# Shaping a nanobody against a radical SAM protein

A tryptophan sits just past the end of a beta strand in the target, a radical SAM protein from Bacillota, where its broad indole ring offers both a packing surface and a hydrogen bond donor. The tryptophan, the strand and nearby helices and loops formed the site for a 123-residue nanobody. Every structure and outcome described here came from computational prediction, and none was confirmed by experiment.

Target sequence: MEILSIGEIWYPVITLGYGKRLGIWFQGCQKNCLNCISPEFKVKQNGKLLHIEDLEKNIPQGCIIDGLTISGGEPFDQPQGLLKLVQWFENKYNDDILIFTGYTLEELHKKNSLIIEEVLNIISVLIDGEYIEDLNSGIGLRGSSNQNIYIWKNKDKYKDVEKCSRKVQCVFLKDRLWMIGIPPK

Starting nanobody: QVQLVETGGGLVQAGGSLRLSCVASGGSFSIADMGWFRQAPGKERDFVAGIYWRNGSTYYQDSVKGRFTISRDNAKNTVYLQMNSLKPEDTAVYYCKADVRDDERKNYYERVWGRGTLVTVSS

Co-folded model of the target and the binder:
């Protein structure tokens, strides 16, 4: 039974991929990015410890689930939990799974992890690389132009993704206003 | 419209060797990486080996390390897989994979697959 350190869970996410999506933000990141887009998710100890079964409780009954978006701190710093999550979602719902990672695809492969390779084999979209504020283009799902988008599955859904204008969802959490989306310029 | 064409599959006895080739062609494109996957009957497609196009860094599934070698020819947009000390469990259809970007029309990479080449290793 895998345990995940999770920062936030939200449904529906409509700003980070196609359709109405389950959003999961991992808690913890080993990287030290200068202008981190999500600094609140950096410290692993601040996360909620959850099992996959706990994630199901965050999905309203009878809702359309078009996909899963994974972000937060660094999902690939919890590779075993990440694998269980993407396997669970694919088996129960669909394969439209999008991951934002601060690692490059080269860095992920160089870890020589069968777990990481299996995650990459399951998902539809990877957006890799550090967010760099000075390279923010103001449009699309890439936060900054140094990042690459890899569309491995569901190509018809995502072929125009970098031409779309950005939107931000504002949600009220217990202790703050939370903005879901890619930062504007 | 990038296309991948594999060659070099065939029947070989255990302990033998084969060399696979894969050529990428079709317009103006950039390659992020190329590599090989394989699919045995009744199983999912599994990663075998890959190579980054920018710097030539290679990566391998543990089960083929030391037996298989991936290499490239940049000028020909070609990747090779030298398979040595072949075992019956290496029997599969081998698929070439590339992550490519149409430099004129797209700002993202897509994965393109070849049609596959059969490798059969007899005991």

Numbering runs sequentially along each chain and follows no antibody scheme. All mutations were in the binder, each mutant being built on the best design so far.

In the starting model, the binder's CDR3 lay along the target strand from Asn148 to Ile151 and reached that tryptophan, Trp152. CDR2 met the target helix carrying Glu106 and His109.

## Tryptophan in place of Tyr109

With tryptophan at this CDR3 position, the interface was predicted to bind worse than in the starting design. The tyrosine had packed against target Asn148 and Tyr150 while its backbone hydrogen-bonded to Ile149 and Ile151, as neighbouring strands do in a sheet. The mutant could not be placed reliably, but a bulkier ring may have disturbed that pairing.

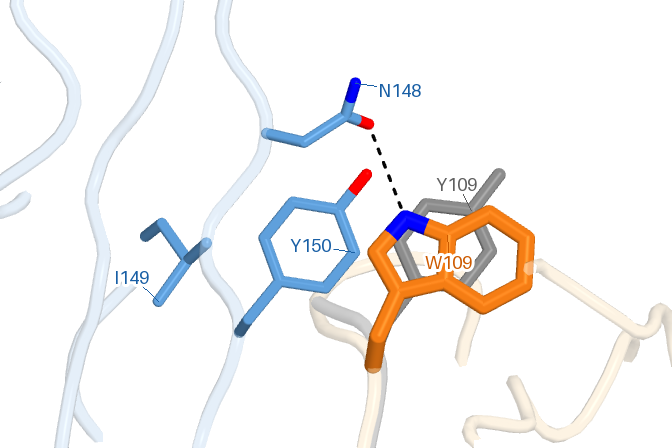
Tryptophan in place of Tyr109 near target Asn148, Ile149 and Tyr150, with the old side chain gray, the new one orange and target residues blue. In every panel, a dashed line is a polar contact in that particular model; some don't hold up in repeat predictions, and the text doesn't count them.

## Arginine in place of Tyr52, histidine in place of Asn55, isoleucine in place of Tyr59 and proline in place of Asn107

Once these mutations were made, the binder was expected to grip more loosely than the starting design. In CDR2, Tyr52 and Asn55 had contacted target Glu106, and Tyr59 had rested on His109. Asn107 in CDR3 had only grazed target Arg142 and Glu162. Proline restricts the backbone and removes its amide hydrogen, but with four changes and no dependable model, the cause stayed open.

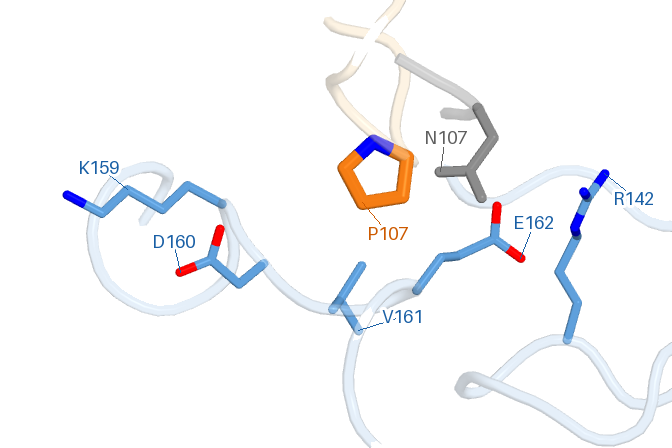
Proline in place of Asn107, with target Arg142 and Lys159 through Glu162.

## Aspartate in place of Tyr108 and glutamate in place of Arg111

The predicted grip of this CDR3 mutant loosened, and its position became uncertain. Tyr108 had covered target Ile149 and Ile151, a greasy patch that offers little to a carboxylate. Arg111 had lain against target Trp152, with a backbone hydrogen bond to Lys155. Either new negative charge could have been responsible.

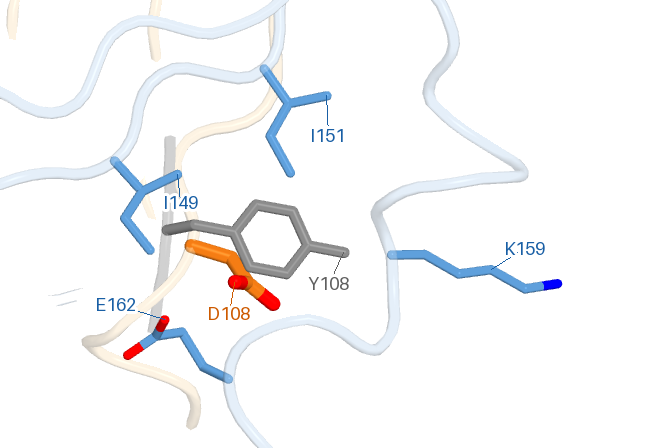
Aspartate in place of Tyr108, laid onto the earlier pose, with target Ile149, Ile151, Lys159 and Glu162.

## Lysine in place of Arg111

The binder carrying lysine here underperformed the starting design in predicted binding. No clear binding mode emerged, although the positive charge was preserved. Arginine ends in a flat guanidinium group that can stack on an aromatic ring, so its shape may have mattered against target Trp152.

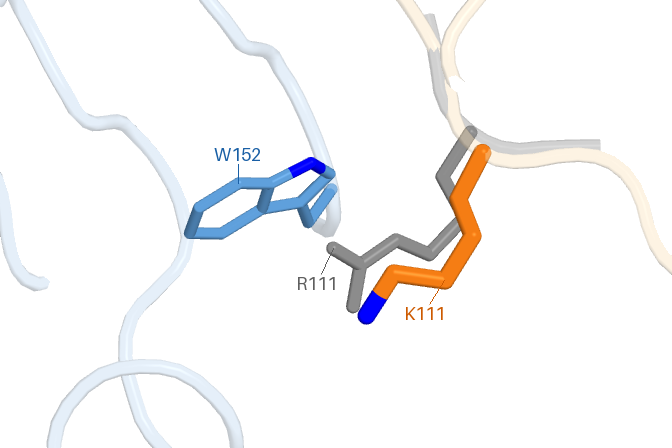
Lysine in place of Arg111, beside target Trp152.

## Aspartate in place of Glu110

Predicted affinity decreased after this shortening of a CDR3 side chain. Glu110 had only brushed target Ile151 and Lys155, and the mutant gave no trustworthy pose, so the contacts did not explain the loss. One possibility is that aspartate, a poorer strand former, unsettled the backbone pairing next door.

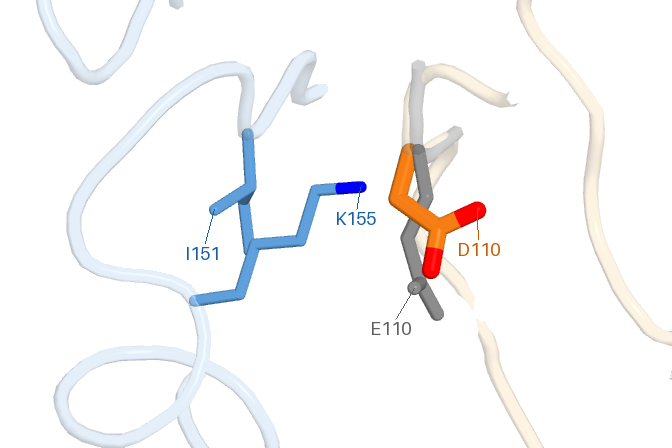
Aspartate in place of Glu110, with target Ile151 and Lys155.

## Methionine in place of Arg111

The methionine mutant's interface was computed to bind worse, with no settled geometry. Methionine is long and flexible but lacks the charged, planar tip of arginine. Hydrophobic length alone was apparently not enough beside target Trp152.

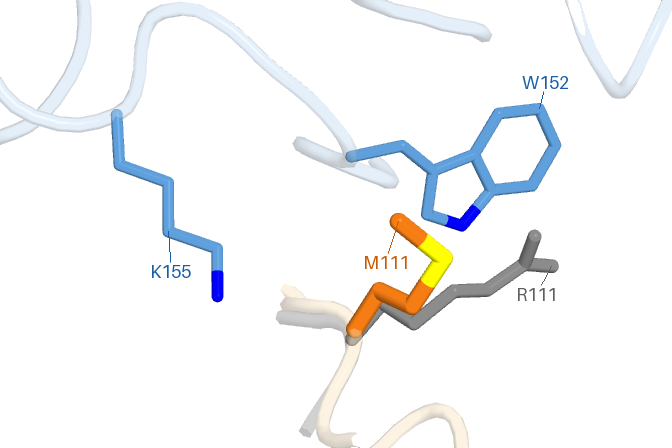
Methionine in place of Arg111, with target Trp152 and Lys155.

## Valine in place of Arg111

With valine here, the binder was predicted to hold the target more loosely than the starting design, and its placement was doubtful. Valine suits strands but has little reach. Since lysine, methionine and valine could all in principle supply the backbone bond to target Lys155, their shared deficit pointed to the arginine side chain.

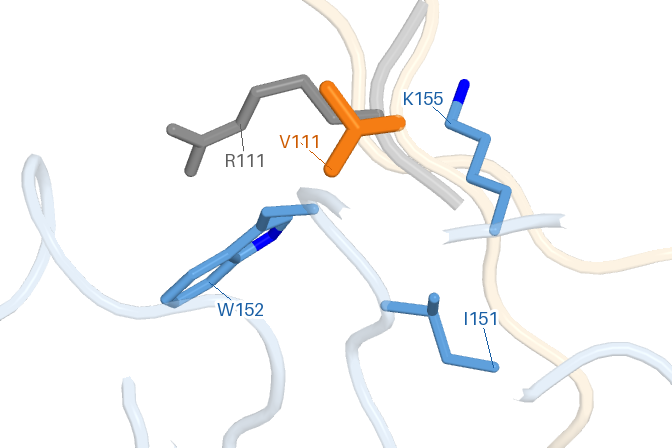
Valine in place of Arg111, laid onto the earlier pose, with target Ile151, Trp152 and Lys155.

## Aspartate in place of Tyr52 and arginine in place of Tyr109

The modelled grip of this double mutant weakened, leaving no reliable complex. It gave up one ring that had packed on target Glu106 and another that had packed on Asn148 and Tyr150. This mutant alone could not separate the two effects.

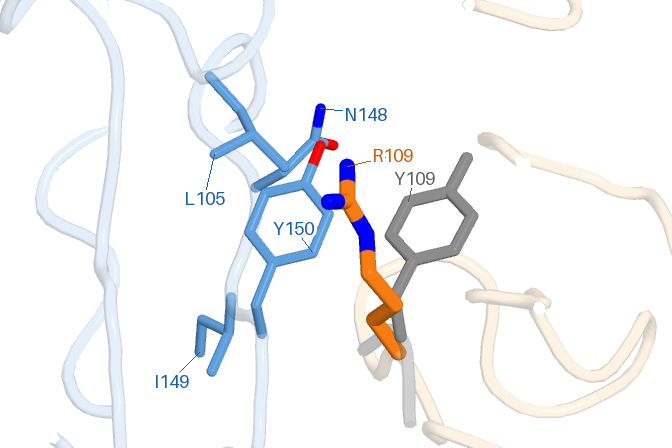
Arginine in place of Tyr109, laid onto the earlier pose, with target Leu105, Asn148, Ile149 and Tyr150.

## Phenylalanine in place of Asn55, aspartate in place of Asn107, arginine in place of Tyr109 and histidine in place of Arg111

This binder also fell short of the starting design in predicted binding, and it could not be positioned with confidence. Phenylalanine could not reproduce the side-chain hydrogen bonding of Asn55 toward target Glu106, and Asn107 had made only light contact. Tyr109 and Arg111 had each proved sensitive when mutated alone, making them plausible contributors.

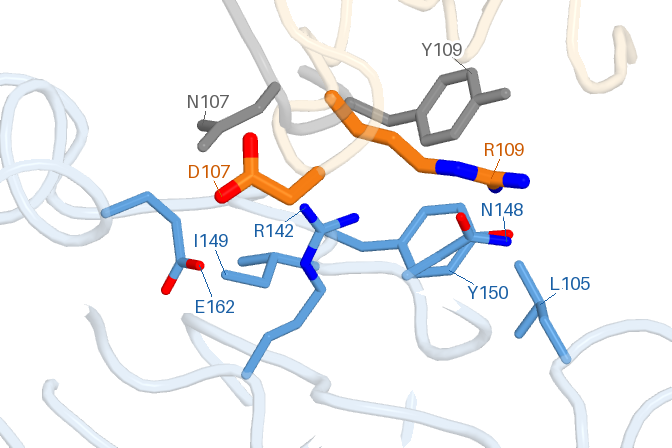
Arginine in place of Tyr109 and aspartate in place of Asn107, laid onto the earlier pose, with target Leu105, Arg142, Asn148, Ile149, Tyr150 and Glu162.

## Aspartate in place of Tyr52 and valine in place of Tyr108

Predicted affinity increased greatly over the starting design, and both mutations were carried forward. Where Tyr108 had packed on target Ile149 and Ile151, valine packed on Ile149 and Glu162. The backbones of binder Lys106 and Asn107 gained hydrogen bonds to target Arg142, and binder Arg54 gained one to Tyr150. A compact, strand-favoring side chain may have let CDR3 settle closer.

Asp52 traded ring packing for a position near the like charge of target Glu106, which would ordinarily be unfavorable. Neither mutation was tested alone, although the gain suggested that arginine at 109 had been the liability in the earlier Asp52 mutant.

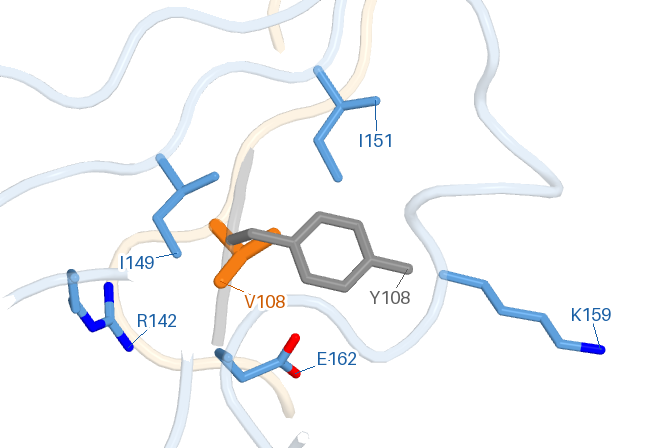
Valine in place of Tyr108, with target Arg142, Ile149, Ile151, Lys159 and Glu162.

## Asparagine in place of Asp33

With asparagine at this CDR1 position, the interface was predicted to bind better, and the mutant became the best design so far. The aspartate had just grazed target His109, and the asparagine lightly touched both His109 and Leu105. Binder Asp52 gained a hydrogen bond to His109, while Arg54 lost its bond to target Tyr150. Removing a negative charge near the acidic target helix may have helped more than any direct contact.

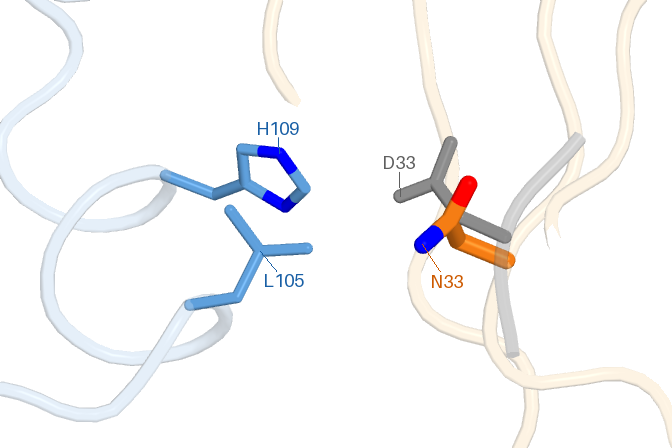
Asparagine in place of Asp33, with target Leu105 and His109.

## Glutamine in place of Asp52 and leucine in place of Tyr59

After these CDR2 mutations, the binder was expected to grip far more loosely than the best design so far. Both old residues had hydrogen-bonded to target His109. Glutamine merely packed against it and left Glu106, while leucine kept contact with Glu117 but moved from His109 to Asn112. Binder Phe47 and Asp99 also lost packing on target Glu117 and Tyr150, respectively. New contacts with target Asn121 and Asn148 evidently did not compensate.

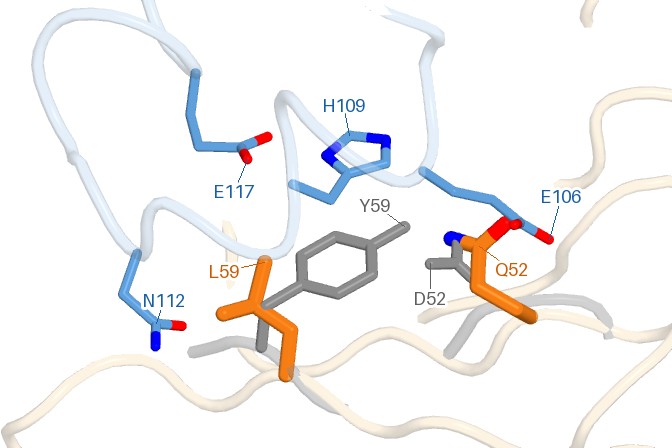
Leucine in place of Tyr59 and glutamine in place of Asp52, with target Glu106, His109, Asn112 and Glu117.

## Valine in place of Asn33, valine in place of Ser57, isoleucine in place of Arg105 and serine in place of Arg111

This mutant's predicted grip loosened sharply, and no credible pose remained. Asn33 and Ser57 had touched the target only lightly. Arg105, however, had formed a salt bridge with target Glu162 and a hydrogen bond to the Lys159 backbone, and an isoleucine side chain can make neither. Arg111 had packed on target Trp152 and paired with the Ile151 backbone. The two lost arginines were the likeliest causes.

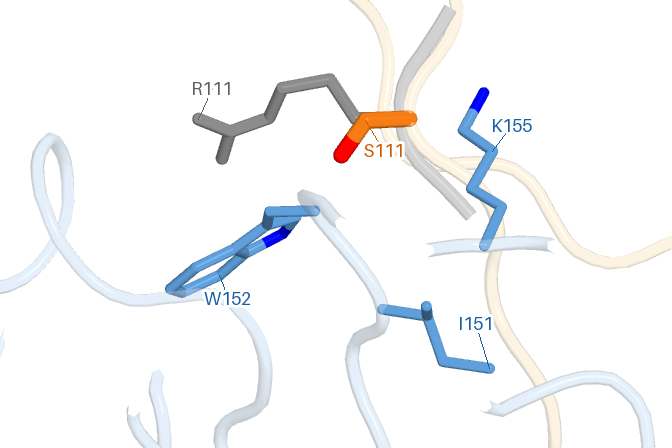
Serine in place of Arg111, laid onto the earlier pose, with target Ile151, Trp152 and Lys155.

## Glutamine in place of Asp52 and histidine in place of Arg105

The binder carrying this pair fell far behind the best design so far in computed binding. Glutamine still packed on target Glu106 but lost the hydrogen bond to His109. Histidine, shorter than arginine and mostly neutral, hardly reached target Glu162, and both the salt bridge and the bond to Lys159 vanished. Binder Lys106 and Asn107 lost their backbone bonds to target Arg142, although Asn107 found other contacts with it. Both Gln52 mutants thus fared badly, but each carried a second suspect.

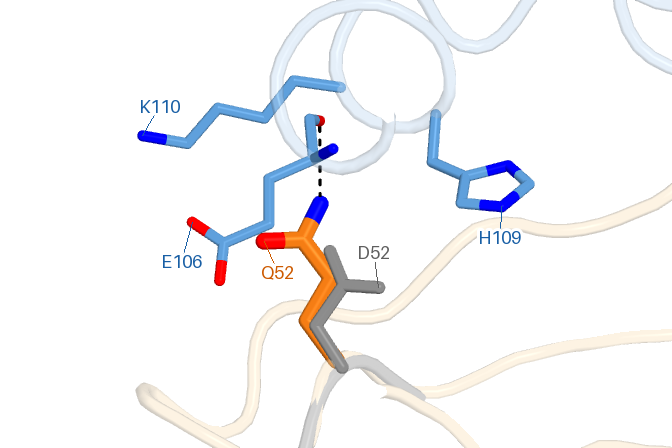
Glutamine in place of Asp52, with target Glu106, His109 and Lys110.

## Asparagine in place of Tyr59, threonine in place of Val108, glutamine in place of Glu110 and valine in place of Arg111

Predicted affinity dropped steeply relative to the best design so far, and the arrangement of the complex became unclear. The mutations removed the ring on target His109 and Glu117, introduced a hydroxyl beside Ile149, neutralized the acid against Lys155 and shortened the side chain on Trp152. Only valine at 111 had been shown to be unfavorable by itself.

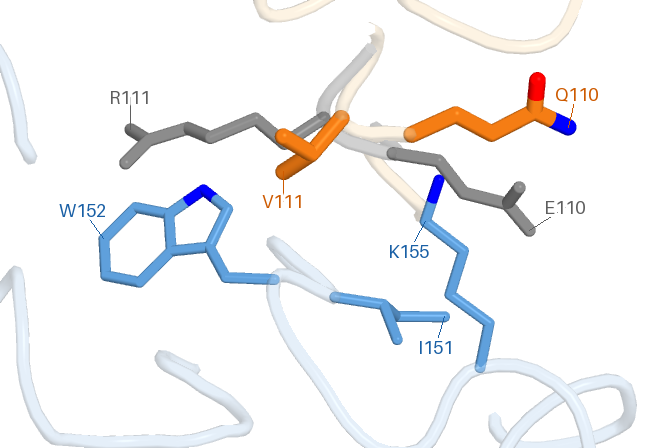
Valine in place of Arg111 and glutamine in place of Glu110, laid onto the earlier pose, with target Ile151, Trp152 and Lys155.

## Asparagine in place of Ala32, serine in place of Asn55, glutamate in place of Asp103 and aspartate in place of Lys106

This mutant's interface was predicted to bind better, and all four mutations were kept. In CDR1, Ala32 had scarcely reached target Tyr150, whereas asparagine packed against it and formed a hydrogen bond. Asn55 had by then only skimmed target Lys110, but Ser55 bonded to Glu106, as did binder Ser57. Small hydroxyl donors suit such a carboxylate.

Position 103 made no lasting contact before or after. Asp106 kept the backbone bond to target Arg142, whose charge it may also have complemented. Binder Asp52 lost its bond to target His109, so that bond was apparently dispensable, and Tyr59 lost its packing on Glu117. No single mutation could be credited.

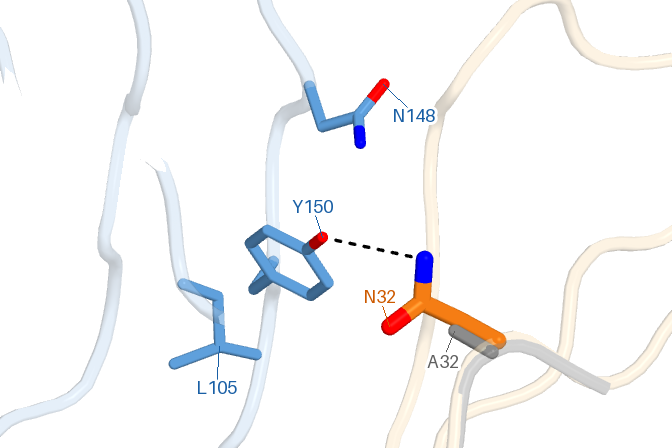
Asparagine in place of Ala32, with target Leu105, Asn148 and Tyr150.

## Aspartate in place of Arg54 and glutamate in place of Asp102

With these mutations, the binder was expected to grip about as tightly as the best design so far, which was retained. Neither position, in CDR2 and CDR3 respectively, held a steady target contact before or after. That probably explains why even a charge reversal was tolerated.

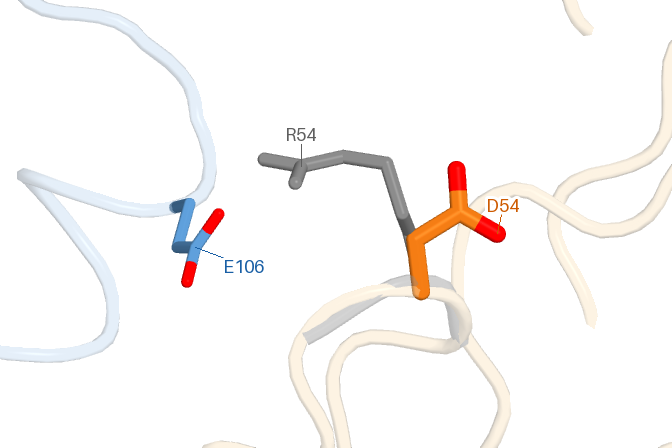
Aspartate in place of Arg54, with target Glu106.

## The resulting design

The best design overall carried Asn32, Asn33, Asp52, Ser55, Glu103, Asp106 and Val108. It was predicted to bind far better than the starting nanobody, with a confidently modelled interface.

Final nanobody: QVQLVETGGGLVQAGGSLRLSCVASGGSFSINNMGWFRQAPGKERDFVAGIDWRSGSTYYQDSVKGRFTISRDNAKNTVYLQMNSLKPEDTAVYYCKADVRDEERDNVYERVWGRGTLVTVSS

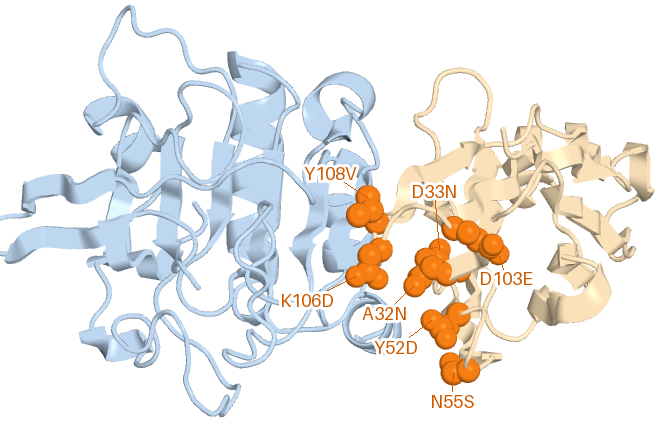
The final complex, with the target pale blue, the binder pale orange and side chains that differ from the start as orange spheres.

## What this target wants from a binder

The predictions favored a CDR3 that pairs with the target strand, through the backbones of binder positions 107, 109 and 111 to target Ile149 and Ile151. Along it, they favored tyrosine at 109 against target Asn148 and Tyr150, glutamate at 110 beside Lys155, and arginine at 111 against Trp152, which binder Asp99 also engaged. With less certainty, because these changed only in combination, they favored a compact hydrophobic residue at 108 on the two isoleucines and arginine at 105 reaching target Glu162.

Around that core, the preferred designs used small polar side chains: asparagine at 32 for target Tyr150, neutral asparagine at 33, and serines at 55 and 57 for target Glu106. They also kept Asp52, despite its like-charged neighbour, and Tyr59 on target His109.

The predictions argued against replacing Tyr109, Glu110 or Arg111, even with close chemical relatives, and more tentatively against glutamine at 52 or the loss of Arg105. Positions without steady contacts, such as 54 and 102, appeared to offer the most freedom.